# Antibody Fv design against a Streptomyces FAD-binding FR-type domain-containing protein

Target sequence: MTMTPAEAPSPEVQIVQVDATGTALLAVVVRCLATTRLGARFRCSSPDGQAVDLVLAEIRRYPQVPVDEVDPPHGARLVLTGAGADDLHFKPGDVLRGTNPTP

Starting Fv, numbered sequentially along each chain: VH: QVQLVQSGAEVKKPGASVKVSCKASGYTFTYYTIHWVRQAPGQGLEWMGYINPSSGSAKYNEKFRGKATMTSDTSASTAYMELSSLRSDDTAVYYCARYESKPKLTYYWGQGTTVTVSS VL: DIVMTQSPSTLSASVGDRVTITCKASQDVYSILAWYQQKPGKAPKLLISDATSLQSGVPSRFSGSGSGTEFTLTISSLQPDDFATYFCQQYYSYHFTFGQGTKLEIK

A model of the two together, with the target as the first chain:
């Protein structure tokens, strides 16, 4: 049986705080805008127009519980990985929209 | 437009149970959780838990585990909350609410259902 | 659970006054905080989300500030329609919690 919704919303989170940035790692606190699952992919562009692909490697929700997904309207800490992550320069208010892995 | 319409006021005796309904319209019912919040007379708001209509899974504030049972009927676009073993301190207005996160947080509240428990 | 503590519990004020209501969280909730207004017999009305974002149709005399653990709701010039009870709410955790409320009364 197919799911009741014809089109599930794409994963989407808004950055509330940037905790760490490395050459291949981005750690952020977000509020969830649409259900976002572990392994979700986000195609991002740096300010110079360089493409950076990020993969959601870790989700932790209060109180630091590792989970496989986060739902709106809640917050979570995310760890995203991808070469060139430090070129993105995310700030609070920025939105990540991507694609969840197939279940 | 999003609407949540709750069942009418109930007067119950201690030890009884009550089932409050929350009928949703104006959106796809299975896309959003329904939260239940209570307010005792003269008191603040207290979150009781939520039901996810797509999965049927409920999450509870531990204070209400065993007291409240949250369910839904997707064919009727209706969420339910049943309170068992009613006591006088269960007297409250019970609200259902639906959240929306974007572009910014928005809440859609039912009108509330007054449950009065008296001997 | 994240405990939300409001002060004051009751505030007496006159039309035209500037009023301030404070909400403290027992741990960091970042900016994931809402403010509500509630009048007797009515459901709560969302005024501010994300600590500072004013909802559509809410008068500009309402404003929110703060982040982390300490938040403030301000009404810059109190109007007769503003006498009500005000609540803060965190939604960072899956267990939503509300402040105990601040009743704003006419002096």
């Amino acid at each position: 049986m197919t799911m009741t919704p014809a089109e599930a919303p794409s994963p989407e989170v808004q950055i509330v705080q940037v905790d760490a940035t490395g050459t291949a790692l981005l750690a952020v606190v977000v509020r969830c805008l649409a259900t976002t699952r572990l392994g979700a992919r986000f195609r991002c562009s740096s300010p110079d127009g360089q493409a950076v692909d990020l993969v959601l490697a870790e989700i932790r929700r209060y109180p630091q519980v590792p989970v496989d997904e986060v739902d709106p309207p809640h917050g979570a800490r995310l760890v995203l990985t991808g070469a060139g992550a430090d070129d993105l320069h995310f700030k609070p208010g920025d939105v990540l929209r991507g694609t969840n892995p197939t279940p | 437009q999003v609407q949540l319409v709750q069942s009418g006021a109930e007067v119950k005796k201690p030890g009884a149970s009550v089932k409050v309904s929350c009928k949703a319209s104006g959106y796809t019912f299975t896309y959003y959780t329904i939260h239940w919040v209570r307010q005792a007379p003269g008191q603040g708001l207290e979150w009781m838990g939520y039901i996810n209509p797509s999965s049927g899974s409920a999450k509870y504030n531990e204070k209400f585990r065993g007291k409240a049972t949250m369910t839904s009927d997707t064919s009727a676009s209706t969420a339910y909350m049943e309170l068992s073993s009613l006591r006088s301190d269960d007297t409250a207005v019970y609200y259902c609410a639906r959240y929306e996160s974007k572009p910014k947080l928005t809440y859609y509240w039912g009108q509330g259902t007054t449950v009065t428990v008296s001997s | 659970d994240i405990v939300m503590t409001q002060s004051p519990s009751t505030l007496s004020a006159s039309v035209g006054d500037r009023v301030t209501i404070t909400c403290k969280a027992s741990q960091d909730v970042y900016s994931i905080l809402a403010w509500y207004q509630q009048k007797p017999g009515k459901a709560p009305k969302l005024l501010i989300s994300d600590a500072t974002s004013l909802q559509s149709g809410v008068p500009s005399r309402f404003s929110g500030s703060g982040s982390g653990t300490e938040f403030t709701l301000t009404i810059s010039s109190l109007q007769p329609d503003d006498f009500a009870t005000y609540f803060c709410q965190q939604y960072y955790s899956y267990h939503f919690t509300f402040g105990q409320g601040t009743k704003l009364e006419i002096k």

All structures and effects on binding were computed, not measured.

## Heavy-chain S101I and light-chain Y30F

Heavy-chain S101 hydrogen-bonded to target R31 and C32 and touched L33, while light-chain Y30 lay against target V16, Q17 and V29. The changes left the predicted hold far looser than in the parent sequence, the best design so far, which was retained. No reliable pose emerged. Isoleucine lacks serine's hydroxyl for bonding to the C32 backbone, a possible cause, though neither change was isolated.

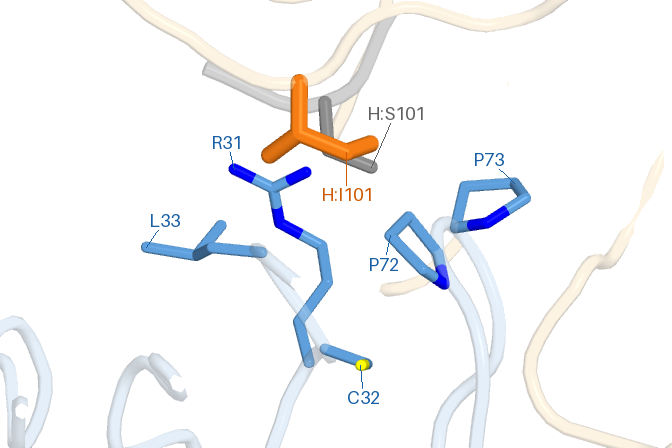
Heavy-chain S101I near target R31, C32 and L33, with the old side chain gray, the new orange and the target blue. Each close-up shows one of several predicted models, with close polar atoms joined by dashes; the discussion ignores those that don't recur across predictions.

## Light-chain S31N

Light-chain S31 only grazed target V16. The modelled interaction suffered, and the mutant was dropped. Asparagine remained equally peripheral, but heavy-chain P103 lost its backbone hydrogen bond to target R31, suggesting an indirect effect.

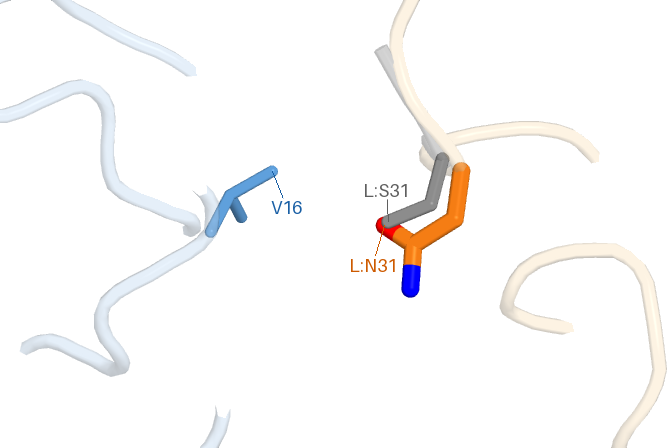
Light-chain S31N beside target V16.

## Light-chain D50Y

Light-chain D50 formed a salt bridge with target R31. With D50Y, the Fv was expected to bind less tightly, so aspartate stayed. Tyrosine touched target V16 and R31 amid shifts elsewhere, but packing probably could not replace the charge pair.

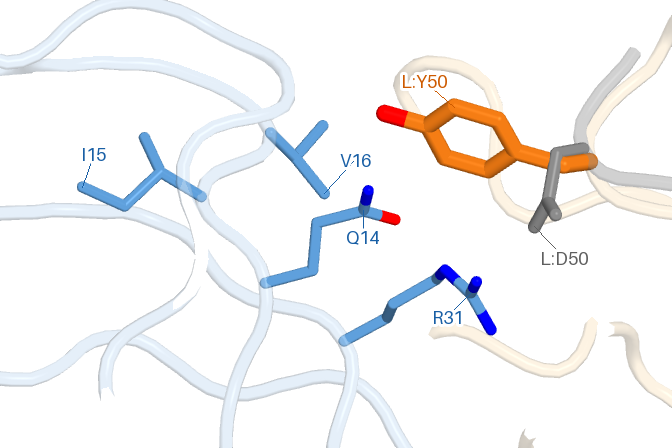
Light-chain D50Y with target V16 and R31.

## Light-chain F96K

Light-chain F96 rested on target P73 and H74. The change was predicted to be roughly neutral and was not kept. Lysine touched only H74, and new hydrogen bonds from light-chain Y91 and Y94 may have compensated.

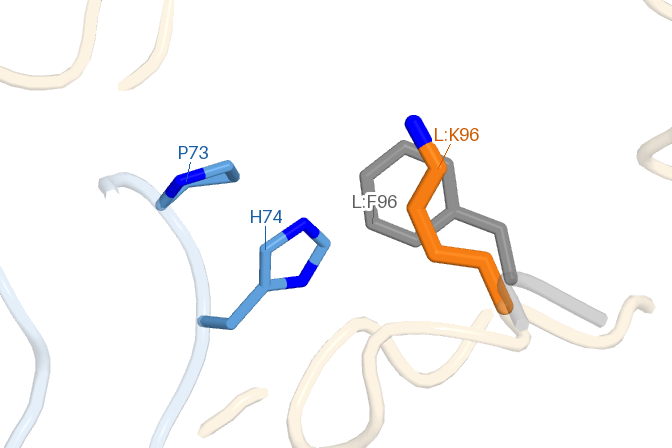
Light-chain F96K with target P73 and H74.

## Heavy-chain K102L

Heavy-chain K102 formed a salt bridge with target E12 and touched L33. K102L left the computed hold far looser, and the parent sequence stood. The complex could not be modelled confidently, plausibly because leucine offered E12 no opposite charge.

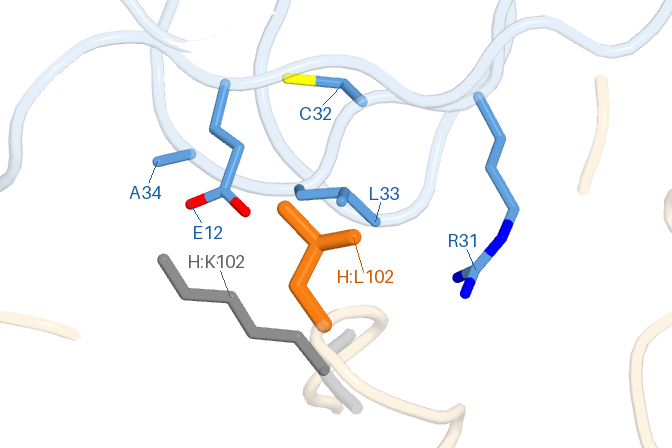
Heavy-chain K102L, laid onto the parent's pose, near target E12 and L33.

## Heavy-chain K102H and light-chain Y92T/F96K

Heavy-chain K102 paired with target E12; light-chain Y92 touched target Y62 and G75, and light-chain F96 touched target P73 and H74. The predicted interaction suffered greatly, and the mutant was discarded without a dependable pose. Since F96K alone was tolerated, the mostly uncharged histidine or the loss of the Y92 ring was the likelier cause.

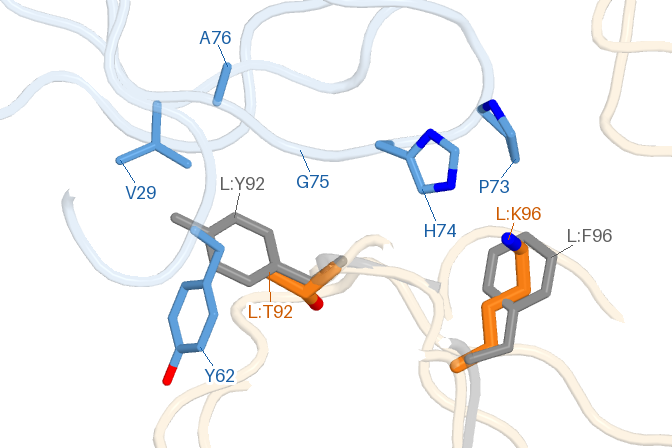
Light-chain Y92T/F96K with target Y62, P73, H74 and G75.

## Heavy-chain L105T

Heavy-chain L105 leaned on target P73. With L105T, the Fv was expected to bind more tightly, and this mutant became the parent sequence. Threonine hydrogen-bonded to target R31, and the light-chain Y91 backbone gained a bond to target H74. A small polar side chain apparently suited the arginine's surroundings better than leucine.

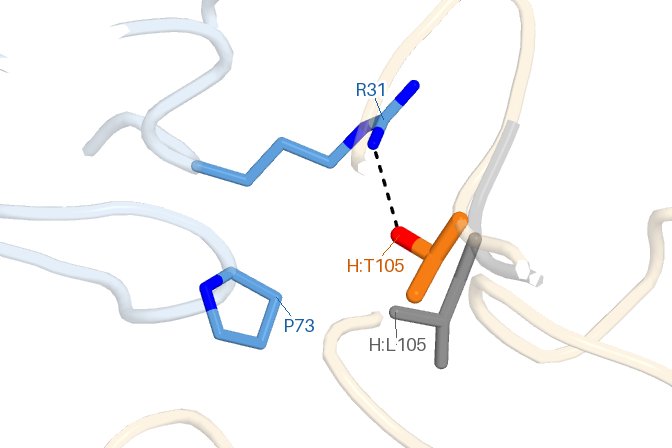
Heavy-chain L105T with target R31 and P73.

## Light-chain Y30M/D50Q/F96T

Light-chain Y30 covered target V16, Q17 and V29 and now hydrogen-bonded to R77. Light-chain D50 paired with target R31, and light-chain F96 met target P73 and H74. The changes were computed to be strongly destabilizing for binding and were rejected. No trustworthy pose remained, perhaps because two rings and a salt bridge went at once.

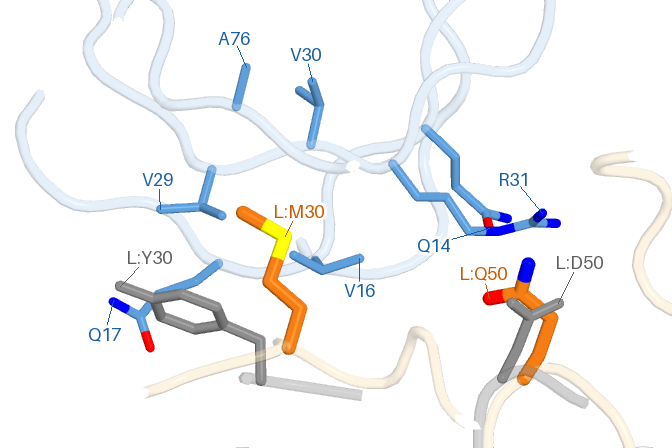
Light-chain Y30M/D50Q, laid onto the parent's pose, near target V16, V29 and R31.

## Heavy-chain Y31D and light-chain Y94S

Heavy-chain Y31 had no lasting contact, whereas light-chain Y94 touched target R61 and H74 and bonded to the D71 backbone. The changes loosened the predicted hold and were not kept. Aspartate stayed unengaged and serine reached only H74, so the shorter light-chain residue was the likelier cause.

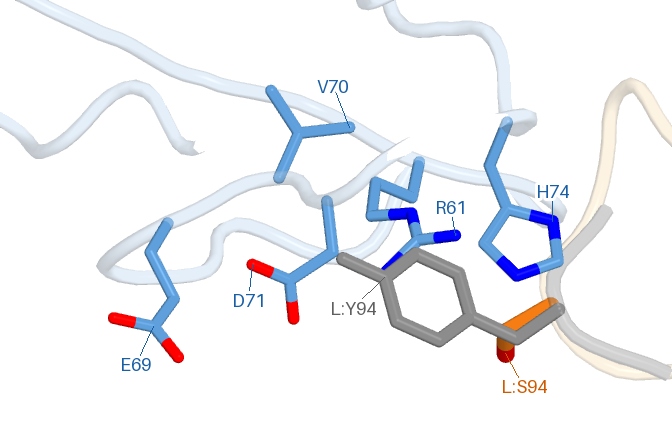
Light-chain Y94S with target R61, D71 and H74.

## Heavy-chain Y31F/Y107I and light-chain D50E

Heavy-chain Y31 was unengaged, heavy-chain Y107 brushed target P73, and light-chain D50 paired with target R31. The modelled interaction was essentially unaffected, so the parent sequence stayed. Phenylalanine lay along target A6 to P9, while isoleucine made no stable contact. Glutamate preserved the salt bridge, which probably explained its tolerance.

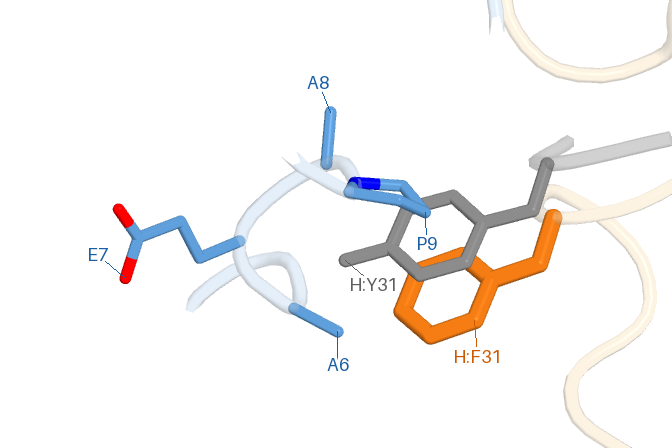
Heavy-chain Y31F with target A6, E7, A8 and P9.

## Heavy-chain Y31F/K102R

Heavy-chain Y31 lacked a steady partner, and heavy-chain K102 engaged target E12 and L33. The mutant was expected to bind about as tightly and was not adopted. Phenylalanine again met target A6 to P9. Arginine kept both of lysine's partners, though near the like charge of target R97, suggesting that either basic residue could serve.

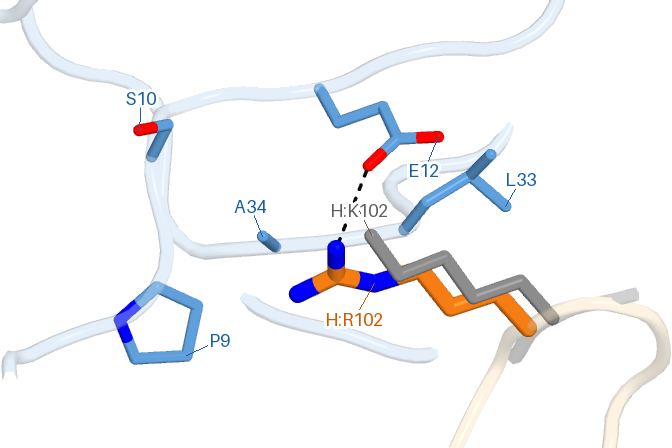
Heavy-chain K102R with target E12 and L33.

## Light-chain Y92S

Light-chain Y92 pressed against target Y62 and G75, sharing a backbone hydrogen bond with the latter. The change was predicted to destabilize binding severely and was dropped. No pose was convincing. Serine has the same backbone groups, so the missing ring probably mattered, perhaps by holding the loop in place.

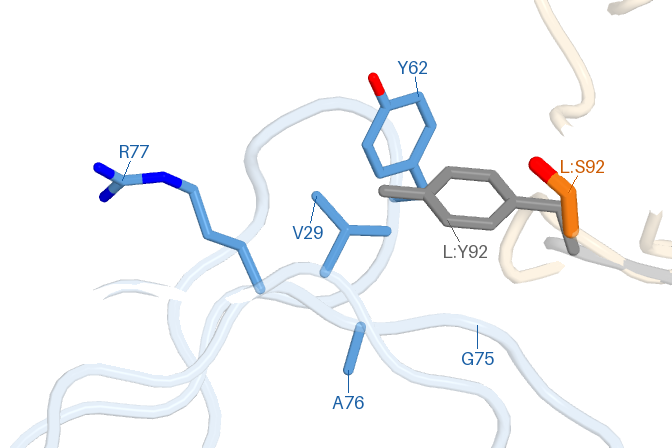
Light-chain Y92S with target Y62, G75 and A76.

## Light-chain Q27W/S93V

Light-chain Q27 and S93 both touched target Y62, and the S93 backbone bonded to target H74. Q27W/S93V left the computed hold far looser, and the parent sequence stood. Both new residues kept those contacts. Light-chain Y94 lost its bond to target D71, but the contacts did not readily explain so large a drop.

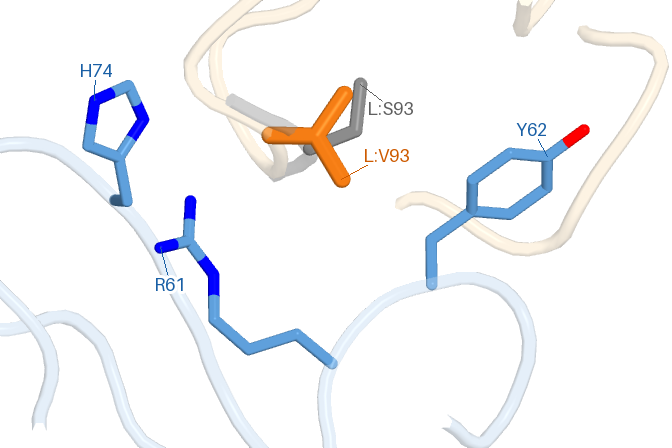
Light-chain S93V with target R61, Y62 and H74.

## Light-chain S31N on the heavy-chain L105T background

Light-chain S31 still skimmed target V16. This time the predicted interaction was largely unaffected, and the change was not retained. Asparagine again hardly reached V16, while heavy-chain Y50 gained a hydrogen bond to target D71. The effect seemed to depend on the surrounding sequence.

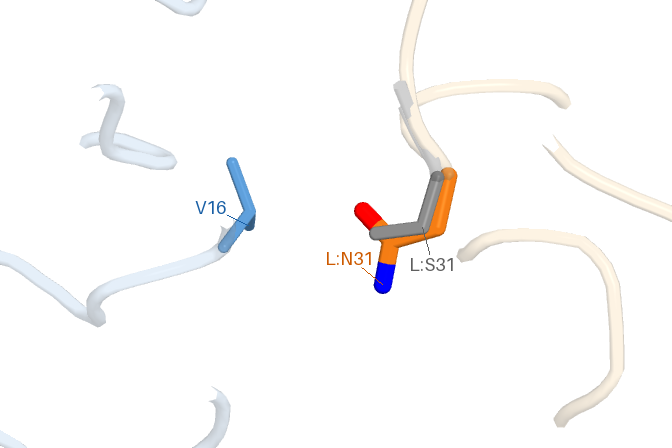
Light-chain S31N near target V16.

## Heavy-chain Y99F and light-chain Y94R/F96A

Heavy-chain Y99 touched target P73, light-chain Y94 engaged target R61, D71 and H74, and light-chain F96 met target P73 and H74. The mutant was expected to bind more tightly and became the parent sequence. Phenylalanine kept P73, and alanine scarcely reached H74. Arginine formed a salt bridge with D71 that may have outweighed repulsion from nearby R61, although no change was tested alone.

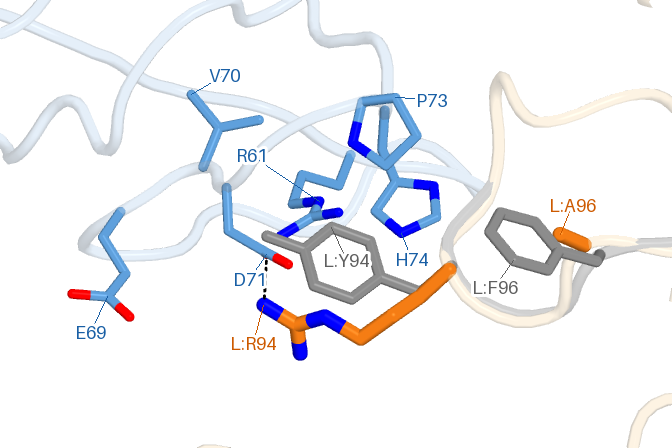
Light-chain Y94R/F96A with target R61, D71, P73 and H74.

## Heavy-chain S55D and light-chain S31N

Heavy-chain S55 had no stable contact, and light-chain S31 grazed target V16. The pair was computed to stabilize binding and entered the parent sequence. Neither new residue gained a partner, leaving the benefit without a direct explanation. Elsewhere, heavy-chain Y31 and F99 reached target A6 and P72, respectively, and light-chain Y92 reached target A76, possibly reflecting a subtle resettling.

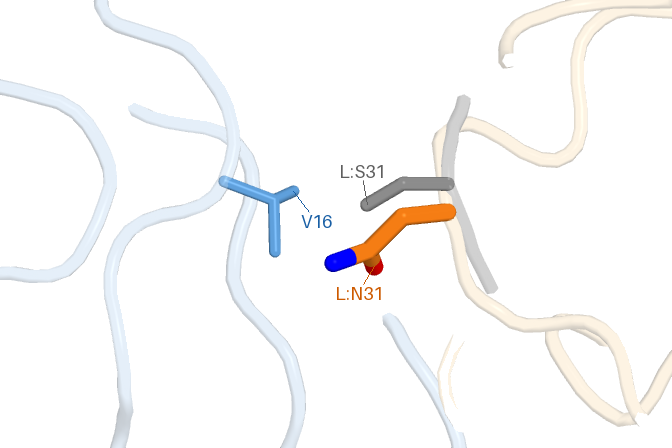
Light-chain S31N alongside target V16.

## Light-chain Y30W

Light-chain Y30 covered target V16, Q17 and V29 and hydrogen-bonded to R77. The modelled interaction suffered, so tyrosine stayed. Tryptophan touched all four but bonded to Q17 instead of R77, suggesting that extra bulk was no substitute for tyrosine's fit and hydroxyl.

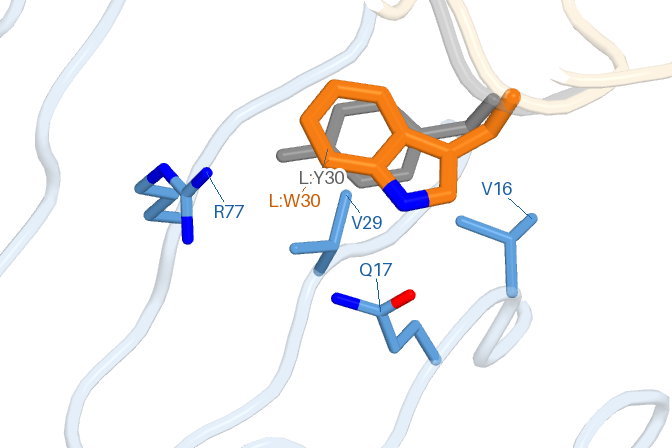
Light-chain Y30W with target V16, Q17, V29 and R77.

## Light-chain Y30F/N31D/D50S

Light-chain Y30 bonded to target R77, light-chain N31 brushed target V16, and light-chain D50 paired with target R31. The mutant was expected to bind less tightly and was set aside. Phenylalanine kept its packing without the R77 bond, and serine hardly reached R31, whose salt bridge passed to light-chain D31. Heavy-chain S101 also lost its bond to R31. New salt bridges, including ones to target R37 and E69, apparently did not compensate.

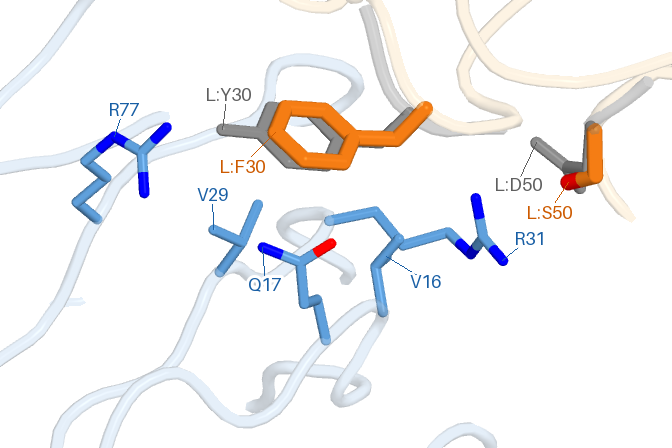
Light-chain Y30F/D50S with target V16, V29, R31 and R77.

## The resulting design and the target's preferences

The best design carried heavy-chain S55D/Y99F/L105T and light-chain S31N/Y94R/F96A, and was predicted to bind far better than the starting Fv.

Final sequence: VH: QVQLVQSGAEVKKPGASVKVSCKASGYTFTYYTIHWVRQAPGQGLEWMGYINPSDGSAKYNEKFRGKATMTSDTSASTAYMELSSLRSDDTAVYYCARFESKPKTTYYWGQGTTVTVSS VL: DIVMTQSPSTLSASVGDRVTITCKASQDVYNILAWYQQKPGKAPKLLISDATSLQSGVPSRFSGSGSGTEFTLTISSLQPDDFATYFCQQYYSRHATFGQGTKLEIK

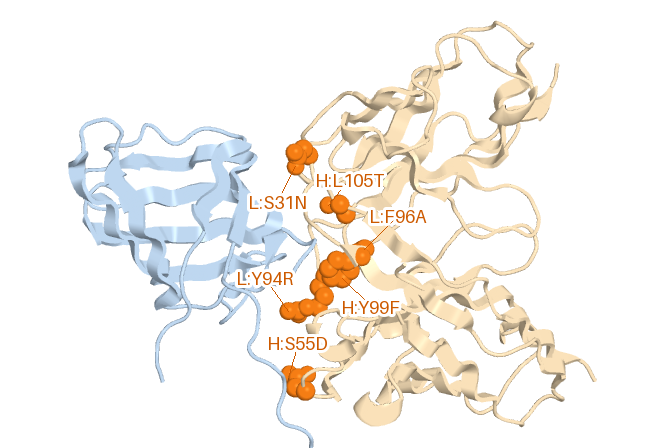
The final complex, with the target pale blue, the Fv pale orange and the changed side chains as orange spheres.

The predictions favored polar partners around target R31: an acid at light-chain 50, threonine at heavy-chain 105 and, less certainly, serine at heavy-chain 101. They also favored lysine or arginine at heavy-chain 102 opposite target E12, tyrosine at light-chain 92 against target Y62 and G75, and tyrosine at light-chain 30 over target V16 and V29. Tyrosine and phenylalanine at heavy-chain 99 both covered target P73, while light-chain 96 did not need a ring. Arginine at light-chain 94 was favored only in combination, and its salt bridge to target D71 was absent from the final model.

The predictions argued against removing the charge at heavy-chain 102 or light-chain 50, shrinking light-chain Y92, enlarging light-chain Y30, or placing bulkier hydrophobic residues together at light-chain 27 and 93.